# Editing a minibinder against Penicillium profilin

The target is profilin from Penicillium.

Target sequence: MSWQGWVDQTLVGSTKIDKAAIFSAAGDALLATSAGFNVQQGEVQCILRGFEDSIPLYSGGLYVAGEKLMVTKADDQSIFAEKGKEGVCVVRSSQSIVIAHYPETVQPREAASIVGQLANYLTSIGY

Starting binder: SISPEAAEFIIGMAPFLAFLIRNYLRYLARRARGEDDDDDEDDAEERFAPSEEEIREQIRNFLRYVREALQ

This is the structural model for those sequences.
Amino acid sequence: MSWQGWVDQTLVGSTKIDKAAIFSAAGDALLATSAGFNVQQGEVQCILRGFEDSIPLYSGGLYVAGEKLMVTKADDQSIFAEKGKEGVCVVRSSQSIVIAHYPETVQPREAASIVGQLANYLTSIGY
Amino acid sequence: SISPEAAEFIIGMAPFLAFLIRNYLRYLARRARGEDDDDDEDDAEERFAPSEEEIREQIRNFLRYVREALQ
């Protein structure tokens, strides 16, 4: 399956994620994105730094596609951030960074399960 | 008739669904054993364990896609 297939069908097609993108693990290449979801290179570099040191994310927030979100949970594998009742879930695999936005009708746990299981699956098959 | 793109998706999605089901069954087995020494929340497989409803939704979405692709 292509990277775009994972974005369009597995993430957006779940009906729980309305916008998604996948970047290379180094954050230097966009592998796929849903239409209109414009995650910037600099935003991905901040995400990568946050995996290494999450403390600045809690104080400064996270920017995704130009929107500032308040970080609620972060560790070396995942970052969760919210703006009101909608949010962003970021999970890394061995070769990628999966970034997903969920609308206010979706619980963070629902988004986390889909994104995390995809990231874990990608790692299990070498990506 | 099935397009090459639909066939590629169906072939790729099936093992992902199997992976989800395997992780859910492993989660249930661990909970049924009641073991205190497992570290569920720190294990990558356990951190994002899907619920039964989430698996049902994924299967439903997949079958709808297959049905539409087959016309």

All structures and binding outcomes here are computer predictions, not measurements.

## Along profilin's last helix and nearby strands

How would proline in place of the binder's Ala44, whose backbone in helix 2 hydrogen-bonds to target Asn120, change engagement?

Prediction: Engagement is about the same, so the starting binder remains the baseline. Proline only grazes Asn120, suggesting the bond is dispensable.

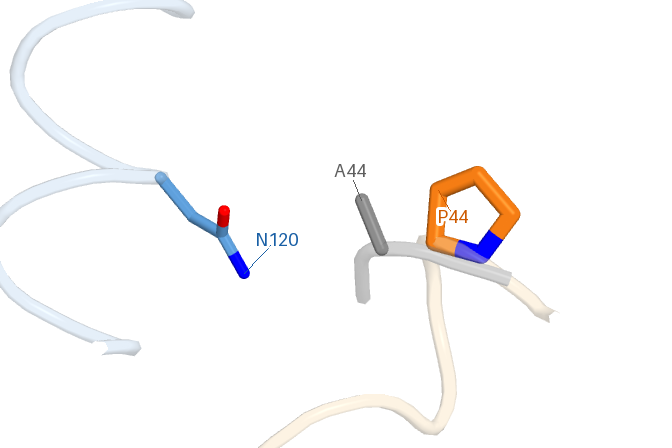
Proline (orange) in place of binder Ala44 (gray), with target Asn120 (blue). Here and below, any dashes link polar atoms that lie close in one sampled model; only those that persist from model to model count as bonds in the text.

How do leucine in place of Phe16 and aspartate in place of Asn23 alter recognition? In binder helix 1, Phe16 contacts target Trp6, Thr10, Gln117, Leu118 and Tyr121, while Asn23 hydrogen-bonds to Gln117.

Prediction: Recognition worsens sharply, and no reliable complex emerges. Leucine may underfill this largely hydrophobic pocket, or the new charge may be unwelcome.

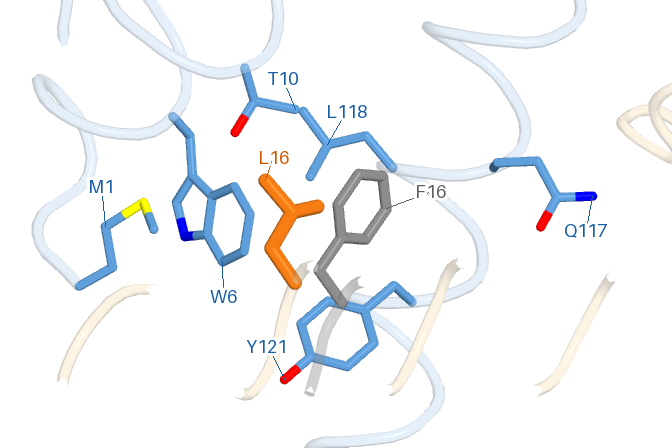
Leucine in place of Phe16, overlaid on the earlier pose, with target Trp6 and Tyr121.

What happens to affinity with lysine in place of Glu54 and leucine in place of Glu57, in binder helix 3? The first glutamate hydrogen-bonds to target Ser113; the second grazes target Ser14 and Thr15.

Prediction: Affinity falls steeply. Lysine rests against target Ser113 and Ile114, while leucine makes little contact. Binder Glu53 nears target Glu110, so repulsion may contribute.

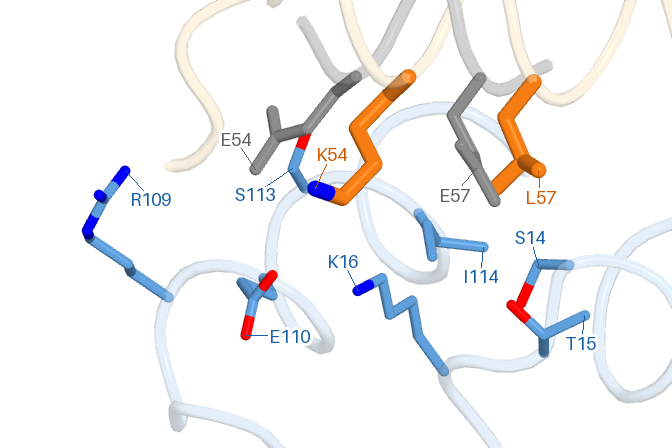
Lysine and leucine in place of Glu54 and Glu57, with target Ser14 and Ser113.

Is the design worse than the baseline with leucine in place of Arg47? This helix 2 arginine salt-bridges to target Asp75 and touches target Gln77.

Prediction: Yes, it binds worse. Leucine reaches target Asn120, probably a poor exchange for the charge pair.

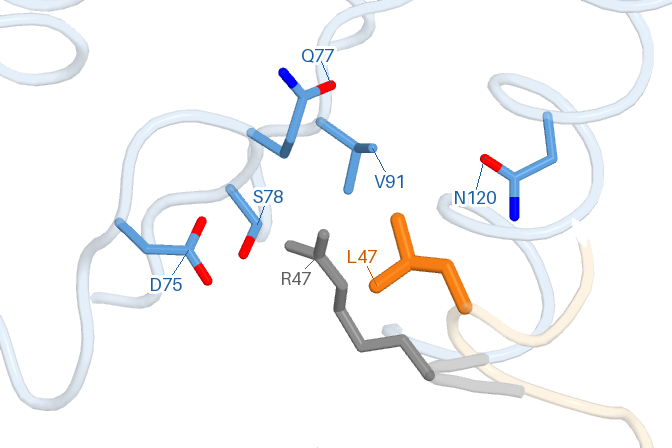
Leucine in place of Arg47, with target Asp75 and Asn120.

What is the binding consequence of leucine in place of Glu54, the binder's hydrogen-bond partner for target Ser113?

Prediction: Binding is enhanced, and this design becomes the baseline. Leucine nestles against target Ser113, Ile114 and Gln117, a patch that apparently prefers a nonpolar side chain. Binder Ala49, Gln58 and Asn61 also gain hydrogen bonds.

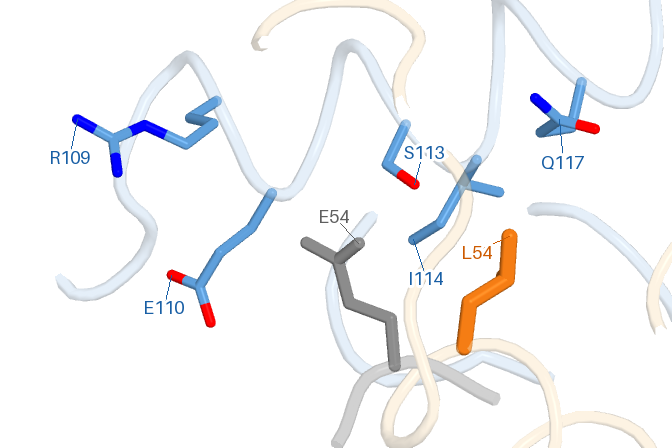
Leucine in place of Glu54, with target Ser113, Ile114 and Gln117.

## Profilin's first helix and the adjoining pocket

How would arginine in place of Pro15 and tyrosine in place of Phe16 change engagement? The proline skims target Tyr121; the phenylalanine occupies the pocket beside it.

Prediction: Engagement strengthens, and both edits join the baseline. Tyrosine keeps the ring contacts, touches target Gln117 and hydrogen-bonds to target Leu118's backbone. Arginine stays peripheral, though neither edit is tested alone.

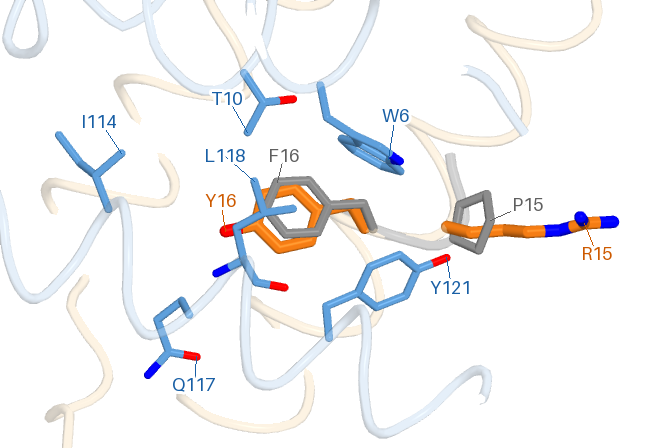
Arginine and tyrosine in place of Pro15 and Phe16, with target Leu118 and Tyr121.

How do isoleucine in place of pocket-filling Tyr16 and histidine in place of Tyr65, which leans on target Gln9 from helix 3, alter recognition?

Prediction: Recognition worsens greatly, leaving no dependable pose. Branched isoleucine may be a poor stand-in for a flat ring, although histidine could share responsibility.

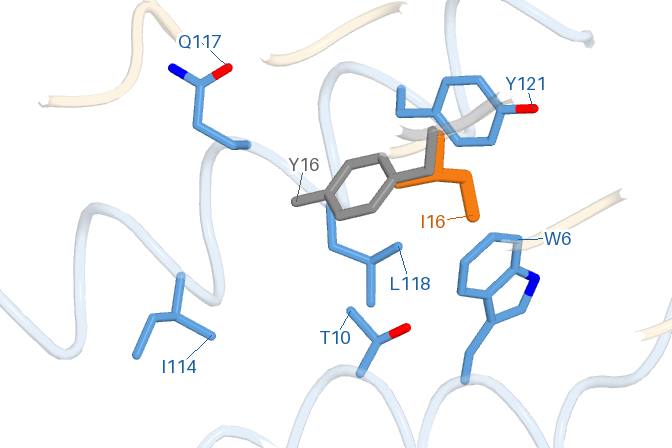
Isoleucine in place of Tyr16, overlaid on the earlier pose, with target Trp6 and Leu118.

How is affinity affected by isoleucine in place of Phe9 and asparagine in place of Tyr65? Both old rings touch target Gln9, and Phe9, in binder helix 1, also covers target Ser2, Gly5 and Trp6.

Prediction: Affinity shows no discernible change, and the baseline stands. Isoleucine retains only Gln9, to which binder Asn65 and Asn61 gain hydrogen bonds, perhaps offsetting the lost packing.

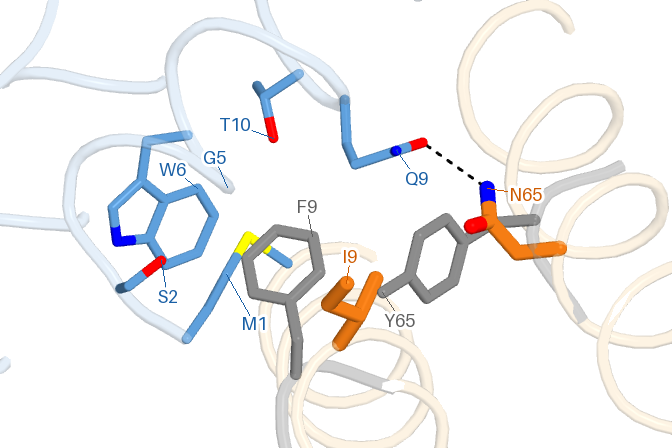
Isoleucine and asparagine in place of Phe9 and Tyr65, with target Trp6 and Gln9.

Is the design worse with isoleucine in place of Arg47 and tyrosine in place of Asn61? The arginine pairs with target Asp75; the asparagine, in helix 3, touches target Gly13 and hydrogen-bonds to target Gln9's backbone.

Prediction: Yes, it binds far worse. Isoleucine meets target Lys73 and Phe80, and tyrosine keeps Gly13, but packing seemingly cannot replace the lost polar links.

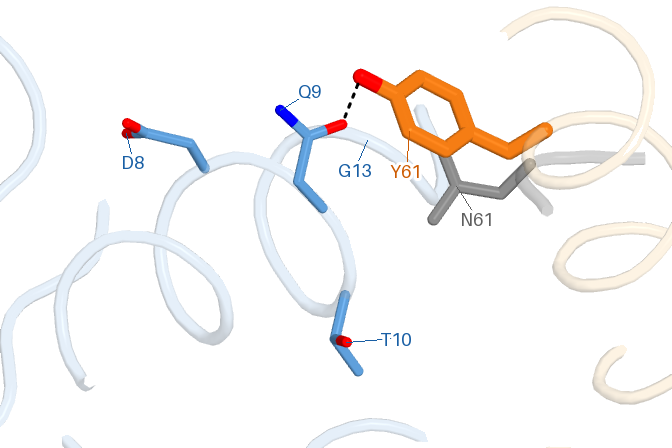
Tyrosine in place of Asn61, with target Gln9 and Gly13.

## The binder's aromatic side chains and their neighbors

What follows for binding from phenylalanine in place of Tyr16, in the pocket, and isoleucine in place of Phe48? The latter lies in binder helix 2, against target Val91, Ala112 and Gly116.

Prediction: Binding is essentially unaltered, and neither edit is kept. Phenylalanine fills the pocket without tyrosine's hydrogen bond, isoleucine retains only a backbone bond to target Gln117, and binder Arg47 loses its salt bridge. The contacts do not explain this tolerance.

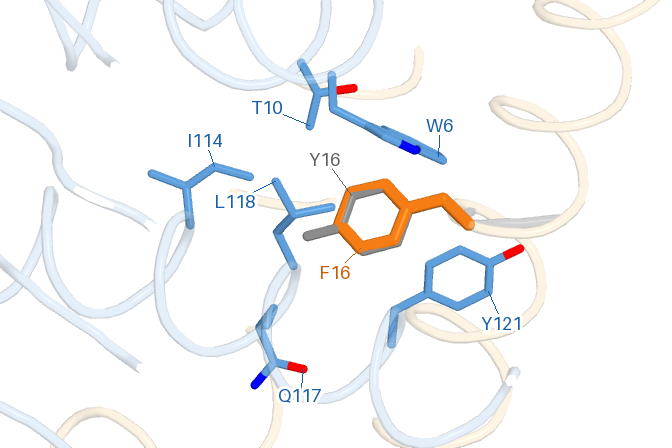
Phenylalanine in place of Tyr16, with target Trp6, Ile114 and Leu118.

How would leucine in place of Phe9, which covers profilin's first helix, and tyrosine in place of Asn23, which hydrogen-bonds to target Gln117, change engagement?

Prediction: Engagement weakens. Leucine touches target Met1 and Gln9, while tyrosine merely rests on Gln117. Losing that hydrogen bond may matter, as may losing binder Glu53's salt bridge to target Lys16.

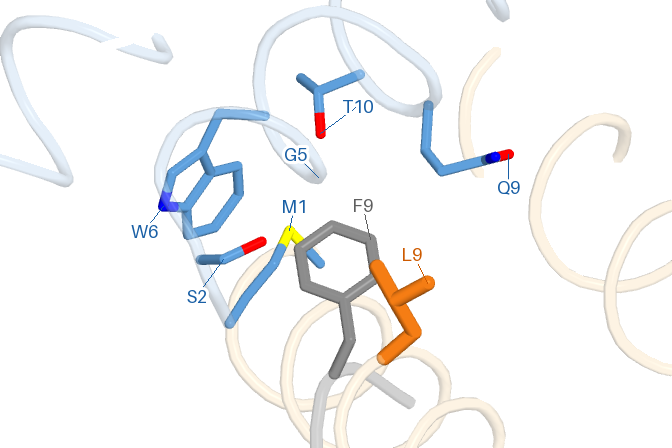
Leucine in place of Phe9, with target Met1, Trp6 and Gln9.

How do glycine in place of the pocket's occupant, Tyr16, and valine in place of Phe19, which contacts target Asn120 and Tyr121, alter recognition?

Prediction: Recognition is roughly unchanged, and the baseline stays. However, the binder sits differently: glycine brushes target Tyr58 and valine finds no lasting partner. This says little about what the original pocket tolerates.

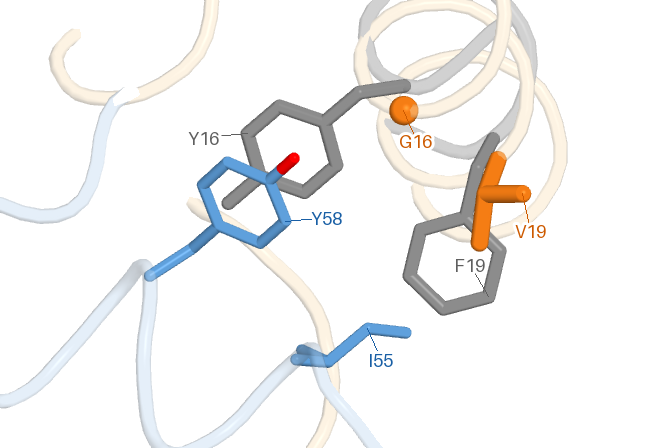
Glycine and valine in place of Tyr16 and Phe19, with the old binder overlaid on the new pose and target Ile55 and Tyr58.

What happens to affinity with alanine in place of Met13, a binder helix 1 residue that only grazes target Trp6 and Gln9?

Prediction: Affinity drops sharply. Alanine skims target Met1, while binder Phe9 loses target Trp6 and binder Asn61 loses target Gly13. Methionine's own contacts cannot explain this; it may brace its neighbors.

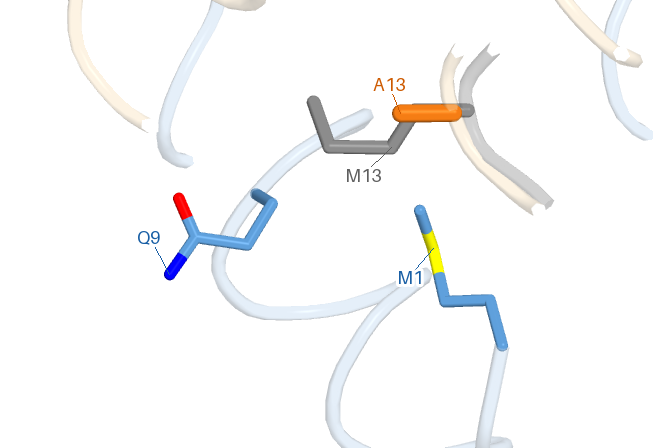
Alanine in place of Met13, with target Met1 and Gln9.

Is the design worse with valine in place of Tyr16 and isoleucine in place of Phe48, whose rings occupy the pocket and the patch around target Val91, respectively?

Prediction: Yes, it binds far worse, with no trustworthy pose. Because the same isoleucine is tolerated alongside phenylalanine at position 16, valine is the likelier cause.

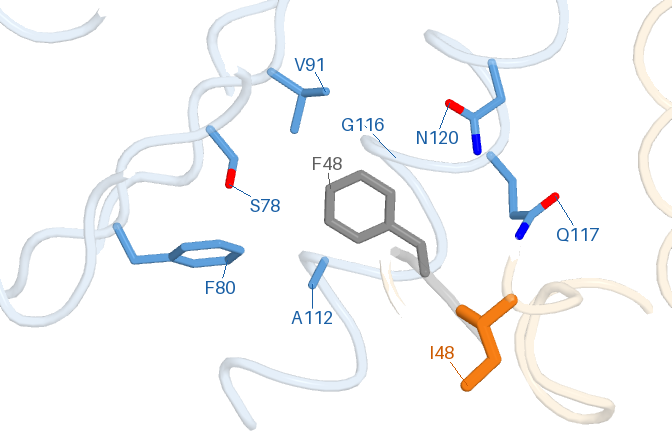
Isoleucine in place of Phe48, overlaid on the earlier pose, with target Val91 and Gly116.

## The flanks of the interface

What is the binding consequence of serine in place of Gln58 and histidine in place of Asn61? The original helix 3 residues hydrogen-bond to the backbones of target Thr10 and Gln9, respectively.

Prediction: Binding is reduced. Histidine keeps its backbone partner and adds contacts with Gln9, but serine loses Thr10, probably because it is too short.

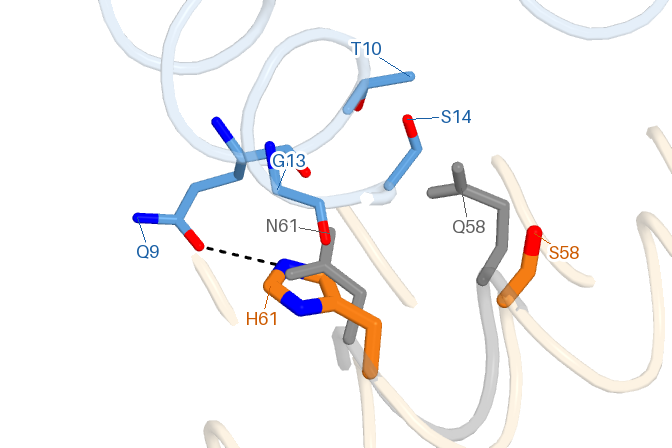
Serine and histidine in place of Gln58 and Asn61, with target Gln9 and Thr10.

How would isoleucine in place of Met13, lightly touching target Trp6 and Gln9, and aspartate in place of Phe48, covering the target's Val91 patch, change engagement?

Prediction: Engagement weakens. Isoleucine meets target Met1 and Gln9, while aspartate keeps only the backbone bond to target Gln117. Charge likely suits this nonpolar patch poorly, and binder Asn23 and Arg47 lose polar links too.

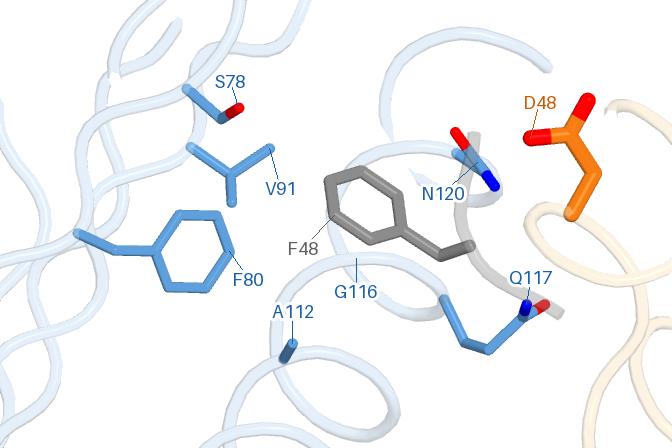
Aspartate in place of Phe48, with target Val91, Ala112 and Gly116.

How do tryptophan in place of Phe9, spread over profilin's first helix, and tyrosine in place of Arg64, hydrogen-bonded from helix 3 to target Gln9, alter recognition?

Prediction: Recognition worsens greatly. Tryptophan touches only Gln9, and tyrosine makes no persistent contact. An oversized ring, the missing bond or both could be responsible.

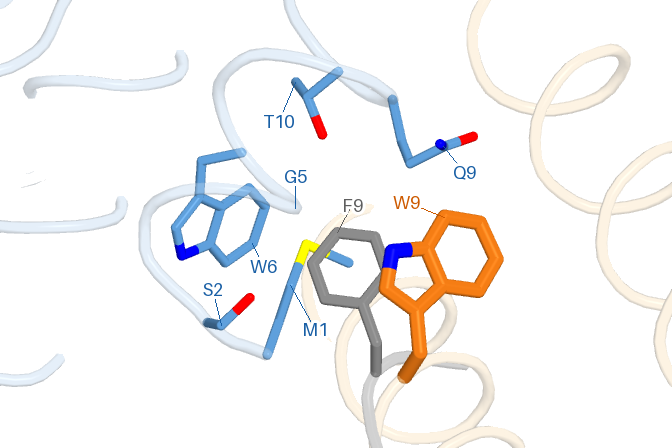
Tryptophan in place of Phe9, with target Gly5, Trp6 and Gln9.

How is affinity affected by lysine in place of Glu57, now salt-bridged to target Lys16, and tyrosine in place of Arg64, bonded to target Gln9?

Prediction: Affinity decreases. The new lysine lies against target Ser14, and tyrosine again lacks a partner. Exchanging an acid for a base beside Lys16 plausibly adds to the cost.

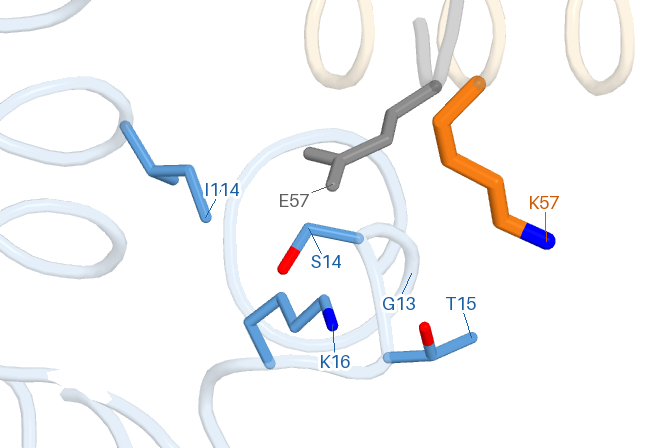
Lysine in place of Glu57, with target Ser14 and Lys16.

Is the design worse with alanine in place of Gly12 and tyrosine in place of Ala44? Binder Gly12, in helix 1, skims target Trp6 and Tyr121; Ala44 now has no consistent contact.

Prediction: No, it binds better, and both edits are kept. Alanine presses on Trp6, while tyrosine contacts target Gln77 and hydrogen-bonds to target Asn120. Binder Asp42 also gains a salt bridge to target Lys73. Either edit may help by filling unused space.

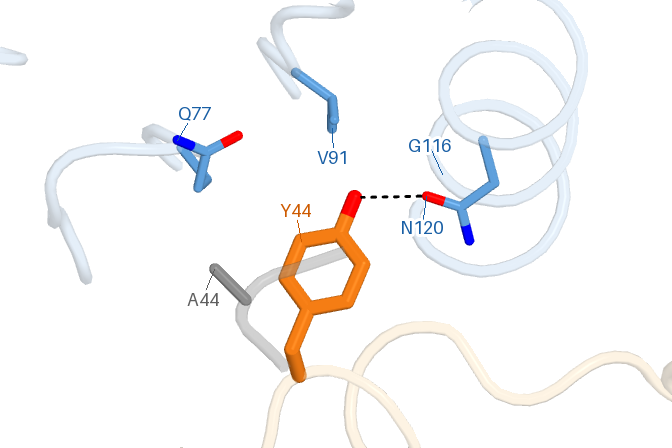
Tyrosine in place of Ala44, with the old binder overlaid on the new pose and target Gln77 and Asn120.

## The whole interface

The best design carries Ala12, Arg15, Tyr16, Tyr44 and Leu54, and is predicted to bind far better than the start.

Final binder: SISPEAAEFIIAMARYLAFLIRNYLRYLARRARGEDDDDDEDDYEERFAPSEELIREQIRNFLRYVREALQ

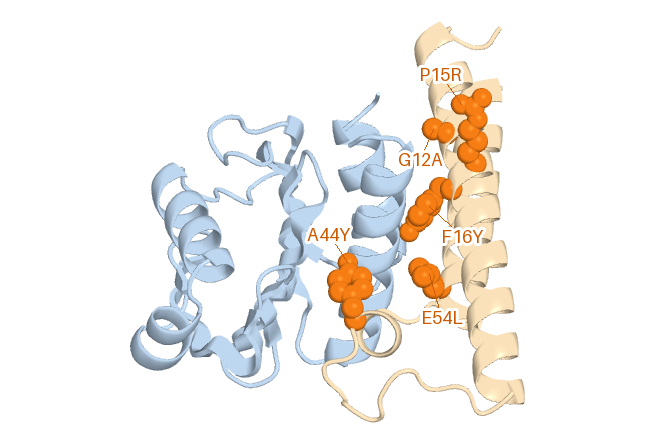
The final complex, with profilin pale blue, the binder pale orange and changed side chains as orange spheres.

What does this profilin want from a binder?

In this pose, the predictions favor an aromatic ring at binder position 16, between target Trp6, Leu118 and Tyr121. They favor hydrophobic side chains at 48 and 54, against profilin's last helix, and methionine at 13 despite its sparse contacts. Alanine at 12 and tyrosine at 44 help as a pair.

Around this core, they favor polar links from binder to target: Arg47 to Asp75 and, less certainly because the edits come in pairs, Asn23 to Gln117, Glu57 to Lys16, Gln58 to Thr10, and Asn61 and Arg64 to Gln9. They argue against aliphatic side chains at binder positions 16 and 47, alanine at 13, aspartate at 48 and charge at 54.